# Building a small helical binder for a bacterial cupin

The surface this binder covers belongs to a bacterial cupin type-2 domain-containing protein. It is mostly loop: a proline- and cysteine-rich stretch at the end of a strand, a short loop bearing a lysine, and the C-terminal tail, where acidic residues alternate with more hydrophobic ones.

Target sequence: MDRPPADTARRYSIADFEQIAGVPCPCGMARRAFQDVPEFPATVHVTSITADAKLHYHKRLTETYYFLECAEGARMQLDDEILPVKPGLCIMIPPGVRHRAIGEMKVLIVALPKFDPSDEWLD

Starting design: NEDRKIAKAYVKLAKKIYEKRKKELSKKKRKKAEKLIKELEEYAEDPNVQVDNIGEDYIYPLLEAMQ

This is the structural model for those sequences.
């Protein structure tokens, strides 16, 4: 199948996450879309979390979590609060809020502005 | 094998994080970060590499060293 030419007429971008290679992140594997779409201000991720994350925050990123799949007993820590999570729950995490996933889950994450792996702080 | 592919992807992640933060780090913090990255590079070549612990043993310490 021929690669389509560079063409400004296409008015949408499509990401099939089954075709996006997983890359490691500190507590699991992420598949990330739209990093290379400069007019889109965010990135969209599907992340599988298989190890407990450490408590961290971002100085620039807002991350919005939409939970797709949650193992029994899955929790989210937000500052000093620990919440049960379930599919369909949505949490918007602005900069400065300390957070971590506890247990196994699959999460859609919208990072705004575009994801920067160096914007992760443990203090 | 698959573990080695994953370990090499962790090396790439560590280097990307460091390069984005490098210009804001003191010389001491740069040396610390570079040592951790070198240790991870060497570990990634170990035929017995265990990828499950790389986040905890290398990525989180790298982030801590650069703060």
């Amino acid at each position: 199948m021929d690669r389509p030419p560079a063409d400004t007429a296409r008015r949408y971008s499509i990401a099939d996450f089954e075709q996006i290679a997983g890359v490691p992140c500190p507590c699991g594997m992420a598949r990330r879309a739209f990093q290379d779409v400069p007019e889109f201000p965010a990135t969209v991720h599907v992340t599988s979390i298989t190890a407990d994350a450490k408590l961290h925050y971002h100085k620039r990123l807002t991350e919005t979590y939409y939970f797709l799949e949650c193992a029994e007993g899955a929790r989210m820590q937000l500052d000093d609060e620990i919440l049960p999570v379930k599919p369909g729950l949505c949490i918007m995490i602005p900069p400065g809020v300390r957070h971590r996933a506890i247990g196994e889950m699959k999460v859609l994450i919208v990072a705004l502005p575009k994801f920067d792996p160096s914007d992760e702080w443990l203090d | 094998n698959e573990d080695r592919k994953i370990a090499k992807a962790y090396v790439k992640l560590a280097k990307k994080i460091y390069e984005k933060r490098k210009k804001e780090l003191s010389k001491k913090k740069r040396k610390k970060a570079e040592k951790l990255i070198k240790e991870l590079e060497e570990y990634a070549e170990d035929p017995n590499v265990q990828v499950d612990n790389i986040g905890e043993d290398y990525i989180y310490p790298l982030l801590e060293a650069m703060q």

The binder has 67 residues. Its helix 1 lies against target P24 and the tail from D116 to W121, while helix 3 and the final residue meet target P26, K54 and E120 to D123. Every statement about binding here rests on computed assessments of predicted structures, with nothing measured. Each candidate puts one or two substitutions into the working design, the best binder up to that point, and is compared with it.

## 1. K20→I

K20→I is expected to hurt badly. In helix 1, the binder's K20 forms a salt bridge with target D116 and rests against S118. Isoleucine is shorter and uncharged, and the candidate cannot be placed on the target with confidence. The likely cost is the loss of a partner for that aspartate, so lysine stays.

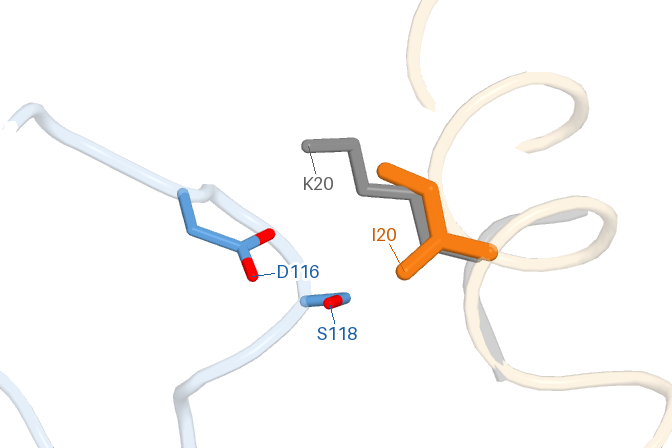
K20→I laid onto the earlier design's pose near target D116 and S118, with the old side chain gray, the new one orange and target residues blue. Only one of the repeated predictions is pictured each time, with dashes for its possible hydrogen bonds; the description keeps to bonds found in a majority of the models.

## 2. A9→V

The prediction for A9→V is strongly deleterious. Valine touches target P24 from helix 1 just as alanine does, and the binder's I6 now reaches that proline too, so the contacts do not explain the result. Perhaps a side chain that branches so close to the backbone sits awkwardly in this part of the helix. Alanine is kept.

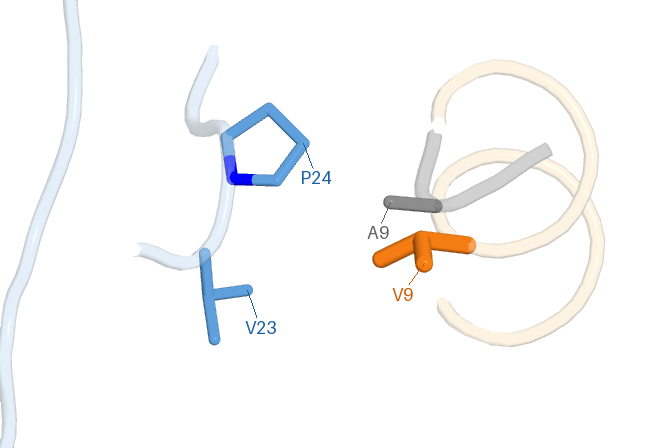
A9→V beside target V23 and P24.

## 3. E56→H

E56→H is predicted to be beneficial. The glutamate in helix 3 has no consistent partner on the target, whereas histidine makes a hydrogen bond to the backbone of target D52. That bond may contribute, as may removing a negative charge near an aspartate. This candidate becomes the working design.

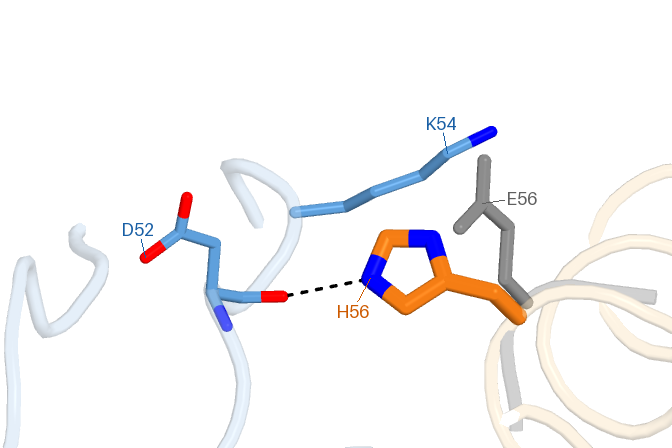
E56→H with target D52 and K54.

## 4. L13→N

With L13→N, binding is expected to suffer heavily. The binder's L13 lies against the ring of target P117, a natural hydrophobic pairing for helix 1. Asparagine is similar in size but polar, and no reliable complex emerges. Its amide would probably give up water without finding a partner on the proline ring. Leucine remains.

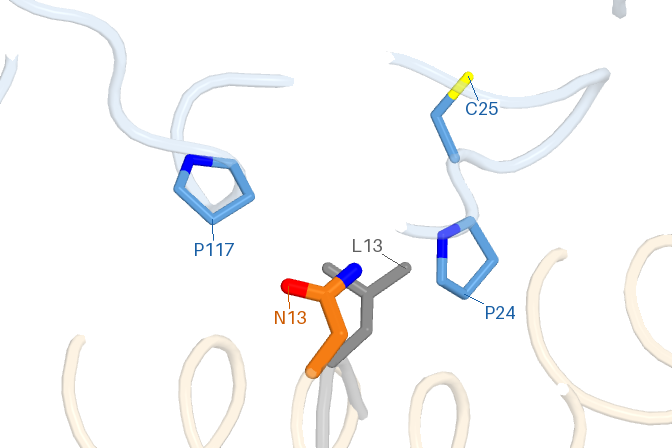
L13→N laid onto the earlier design's pose, with target P24, C25 and P117.

## 5. G55→S + L63→K

Together, G55→S + L63→K are expected to hurt. Both lie in helix 3. Glycine only grazes target P26, while serine rests on it and hydrogen-bonds to its backbone. Lysine keeps the leucine's contacts with target E120 and L122, adding a salt bridge to E120 and a hydrogen bond to the P117 backbone.

Meanwhile, the binder's R21 loses its hydrogen bond to the backbone of target S118. The new polar contacts may come at the price of a shifted tail, but neither substitution can be blamed individually. Both are dropped.

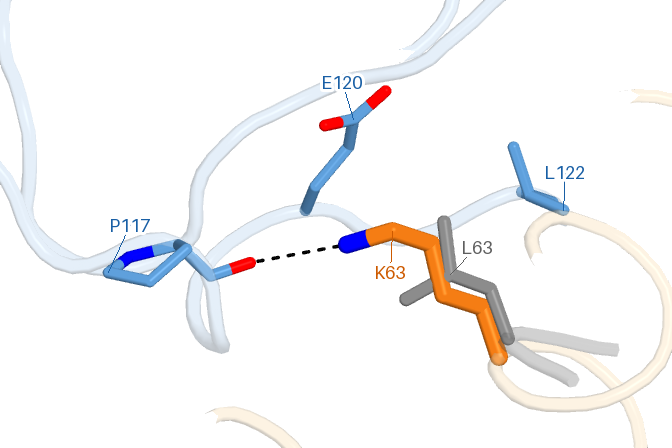
L63→K among target P117, E120 and L122.

## 6. Q67→I

Q67→I is predicted to be highly deleterious. The binder's last residue, just beyond helix 3, sits against target W121 and L122 and hydrogen-bonds to the L122 backbone. With isoleucine, the binding mode becomes uncertain. Although those neighbors are hydrophobic, the position seems to need glutamine's reach or its polar amide, and glutamine is retained.

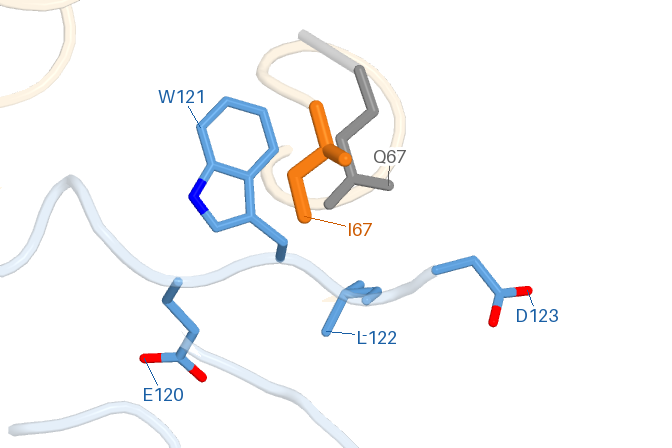
Q67→I laid onto the earlier design's pose, next to target E120, W121, L122 and D123.

## 7. A9→M

A9→M comes out neutral in the prediction. Methionine preserves the contact with target P24 and extends to V23. Since this larger residue is tolerated where valine is not, size alone cannot be the problem at binder position 9. A flexible, unbranched chain can presumably turn away from a tight spot. With no gain, the working design keeps alanine.

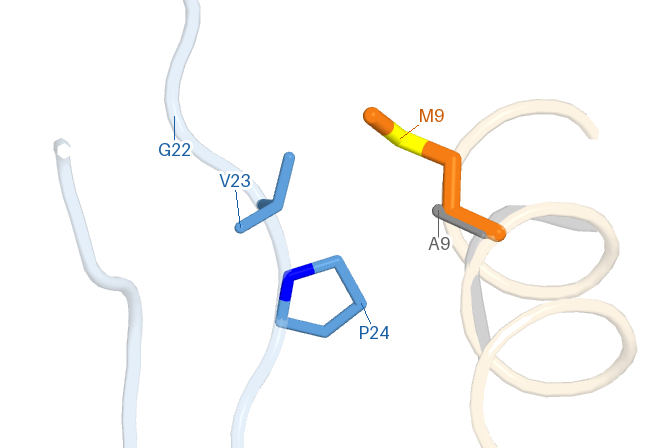
A9→M alongside target G22, V23 and P24.

## 8. Y10→I

Expect Y10→I to hurt a great deal. In the working design, Y10 of helix 1 leans on target P24 and hydrogen-bonds to the backbone of C25. Isoleucine has neither the flat ring nor the hydroxyl, and the candidate finds no convincing position on the target. This substitution cannot tell us which feature matters more, and it is not kept.

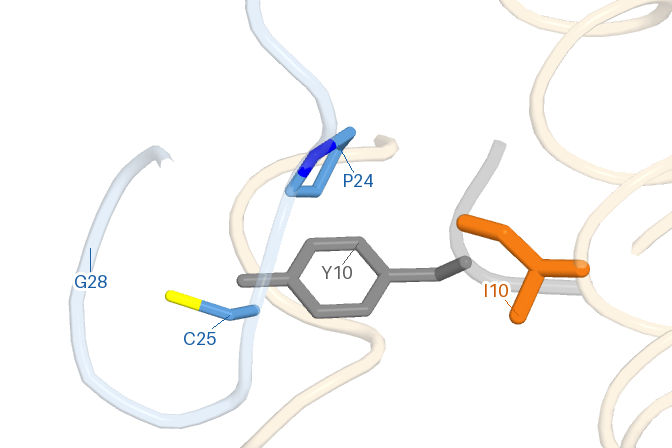
Y10→I near target P24, C25 and G28.

## 9. L13→D + E64→M

The pair L13→D + E64→M is predicted to be severely deleterious. Beforehand, the binder's L13 covers target P117, and E64 in helix 3 only brushes target K54 and L122. Afterward, there is no dependable model of the complex. A charged aspartate against proline is the natural suspect, given the result with asparagine, but the methionine's share is unknown. Neither goes forward.

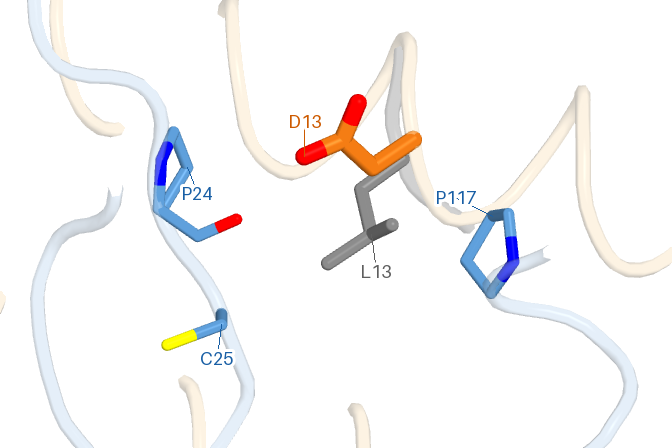
L13→D laid onto the earlier design's pose, with target P24, C25 and P117.

## 10. L63→Q

L63→Q is expected to make no real difference. Glutamine keeps the contacts with target E120 and L122 and adds a hydrogen bond to E120, while the binder's L13 loses touch with target P117. The gain and loss may offset each other. Position 63 faces both an acid and a leucine, which could explain why it accepts either side chain. Leucine stays.

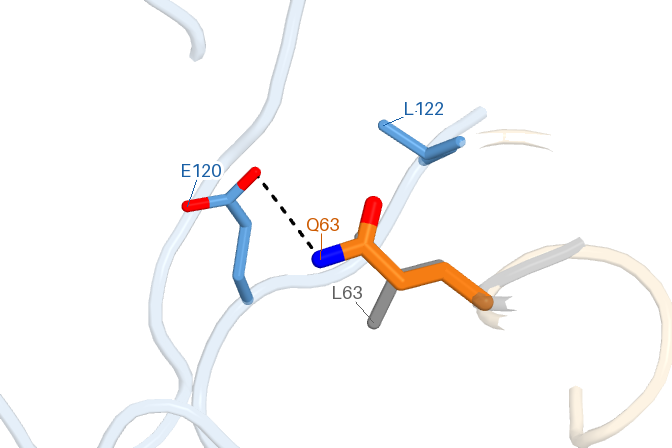
L63→Q against target E120 and L122.

## 11. Y10→F + K16→E

Made together, Y10→F + K16→E are expected to help. Phenylalanine stays against target P24 but gives up the tyrosine's hydrogen bond to the C25 backbone. Farther along helix 1, glutamate touches target P117 just as lysine does. The binder's K20 loses some close contact with target D116, though their salt bridge persists.

These contacts offer no clear reason for the gain, and the credit cannot be divided. The hydroxyl at position 10 is dispensable in this combination, which suggests that the ring is what isoleucine lacks. Both substitutions enter the working design.

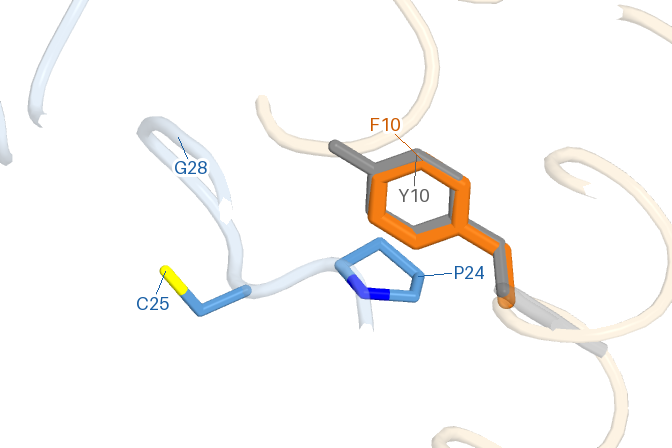
Y10→F with target P24, C25 and G28.

## 12. H56→E

The reversion H56→E is predicted to be neutral. The hydrogen bond to the backbone of target D52 disappears, and glutamate again finds no regular partner. The advantage seen for histidine in candidate 3 therefore does not reappear alongside the binder's F10 and E16, so that bond is unlikely to be essential. Histidine remains, since reverting gains nothing.

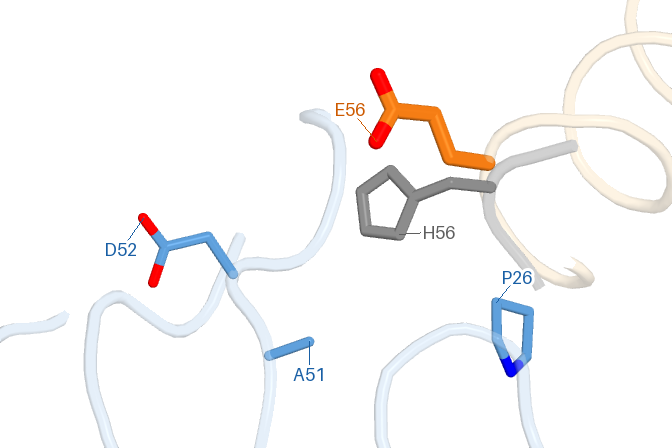
H56→E near target P26, A51 and D52.

## 13. Y60→M

A large loss of binding is predicted for Y60→M. From helix 3, the tyrosine contacts target P26, K54 and L122 and hydrogen-bonds to the K54 backbone, linking separate segments of the target chain. With methionine, the binder has no well-defined placement. A flexible thioether probably cannot replace a broad, rigid ring with a hydrogen-bonding tip. Tyrosine is kept.

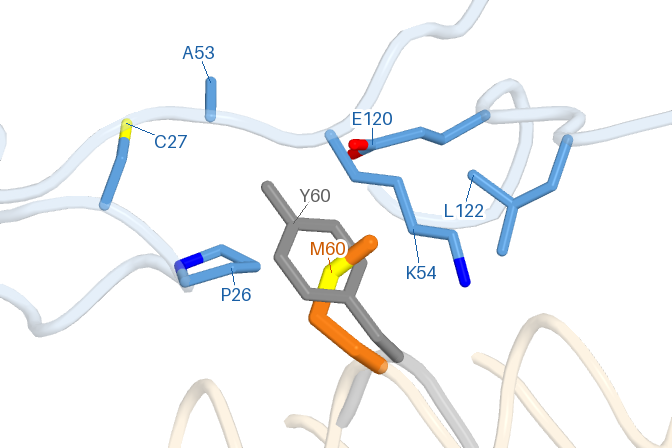
Y60→M surrounded by target P26, C27, A53, K54, E120 and L122.

## 14. A9→M + Y60→H

A9→M + Y60→H is expected to hurt severely. The binder's A9 normally touches target P24, and Y60 spans target P26, K54 and L122, but this candidate yields no trustworthy complex. Because A9→M alone is neutral in an earlier working design, suspicion falls mainly on the histidine. It is aromatic, but probably too short and polar to fill the tyrosine's place and reach the K54 backbone. Both substitutions are discarded.

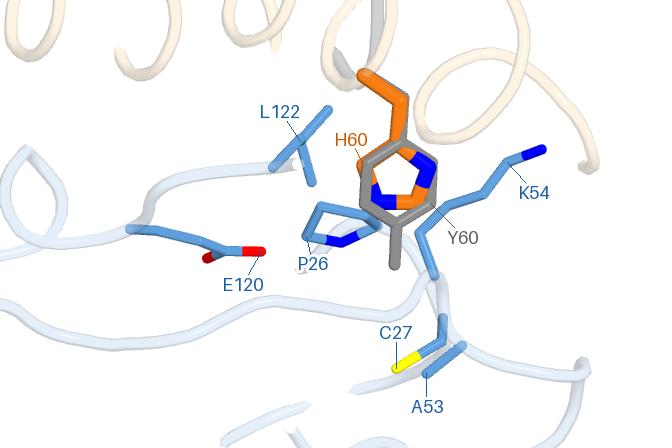
Y60→H amid target P26, C27, A53, K54, E120 and L122.

## 15. G55→M

For G55→M, the predicted effect is sharply deleterious. Methionine makes fuller contact with target P26 than glycine does, but the binder's I59 loses that same proline. The binder's L13 also leaves target P117, and H56 loses its bond to the backbone of target D52.

The added bulk seems to wedge the binder away from the surface. That would also fit candidate 5, although serine there comes with a second substitution. Glycine stays.

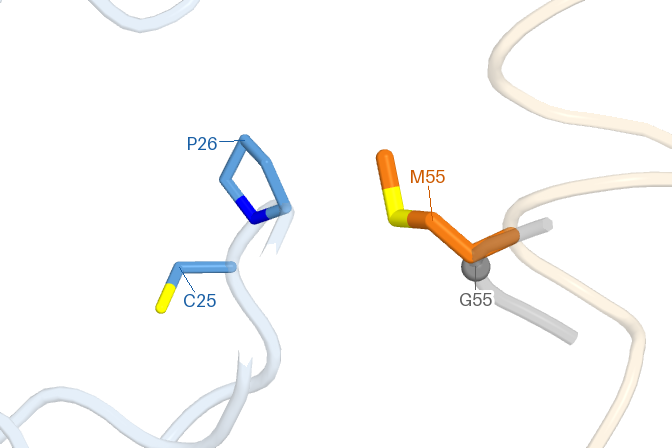
G55→M beside target C25 and P26.

## 16. E64→Q

E64→Q is expected to help. In the current working design, the binder's E64 forms a salt bridge with target K54 and lies against L122. Glutamine keeps the L122 contact and gives up the salt bridge, so the contacts alone do not account for the improvement. A neutral amide may be easier to accommodate beside leucine and near the acidic tail. The working design takes on Q64.

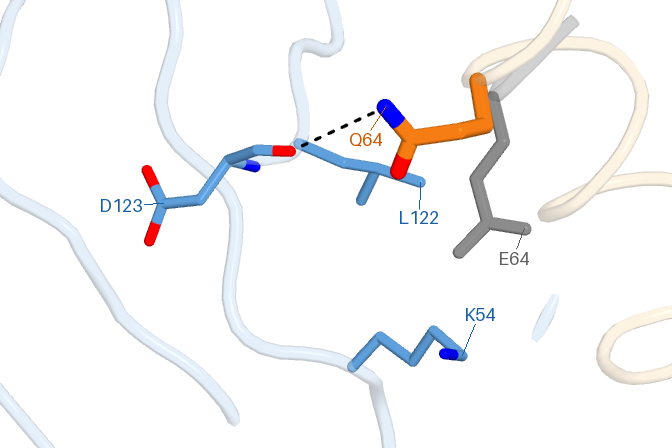
E64→Q with target K54, L122 and D123.

## 17. K20→W

K20→W is predicted to be deleterious by a wide margin. Tryptophan offers a large surface but cannot reproduce the lysine's salt bridge to target D116, and the complex is no longer modelled with confidence. With isoleucine faring similarly, the simplest inference is that this position beside target D116 and S118 needs a positive charge on a flexible chain. Lysine is retained.

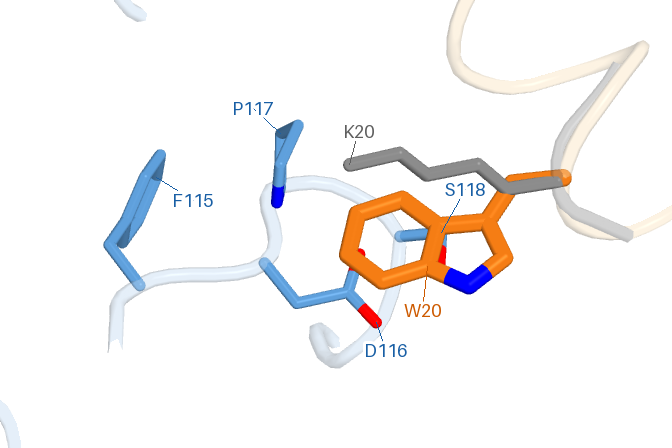
K20→W laid onto the earlier design's pose, near target F115, D116, P117 and S118.

## 18. V51→T

V51→T should be neutral, according to the prediction. Neither side chain at this helix 3 position makes a lasting contact with the target. Threonine has nearly the shape of valine, so swapping a methyl for a hydroxyl presumably disturbs little. The working design is unchanged.

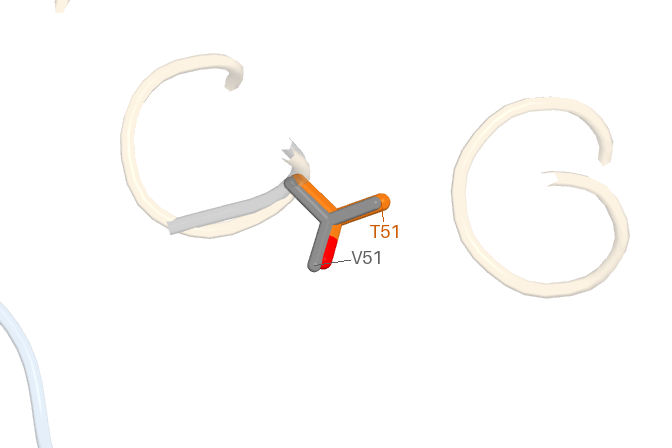
V51→T, with no target residue close enough to be drawn.

## The final design

The best design overall is candidate 16, which carries Y10→F + K16→E + E56→H + E64→Q. It is predicted to bind far better than the starting design, and its interface is modelled with confidence.

Final sequence: NEDRKIAKAFVKLAKEIYEKRKKELSKKKRKKAEKLIKELEEYAEDPNVQVDNIGHDYIYPLLQAMQ

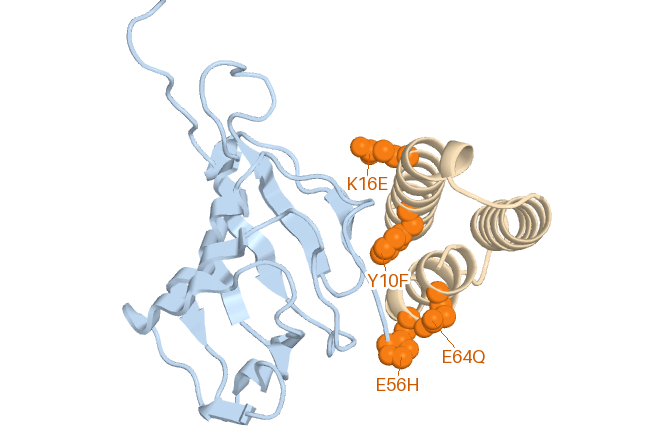
The final complex, with the target pale blue, the binder pale orange and the side chains that differ from the start as orange spheres.

## What this target wants from a binder

Along helix 1, the predictions favor nonpolar cover for the target's prolines: an aromatic ring at binder position 10 against P24, and leucine at 13 against P117. Lysine at 20 supplies the salt bridge to target D116. The binder's I17 and R21 also hold the tail, as I59 holds target P26, though none of the three is varied here.

At the binder's other end, the predictions favor tyrosine at 60, which spans target P26, A53, K54 and L122 and bonds to the K54 backbone. They also favor glutamine at 67 against target W121 and L122, and glutamine over glutamate at 64. Position 63 accepts leucine or glutamine. E16 is supported only in combination with F10, and H56 appears optional, making no consistent contact in the final model.

The substitutions to avoid, on these predictions, are valine at 9, bulk at 55, polar residues at 13, and hydrophobic replacements for K20 or Q67, along with any that give up the ring at 10 or the tyrosine at 60. An added contact is a poor guide on its own, since several candidates gain one without any predicted improvement in binding.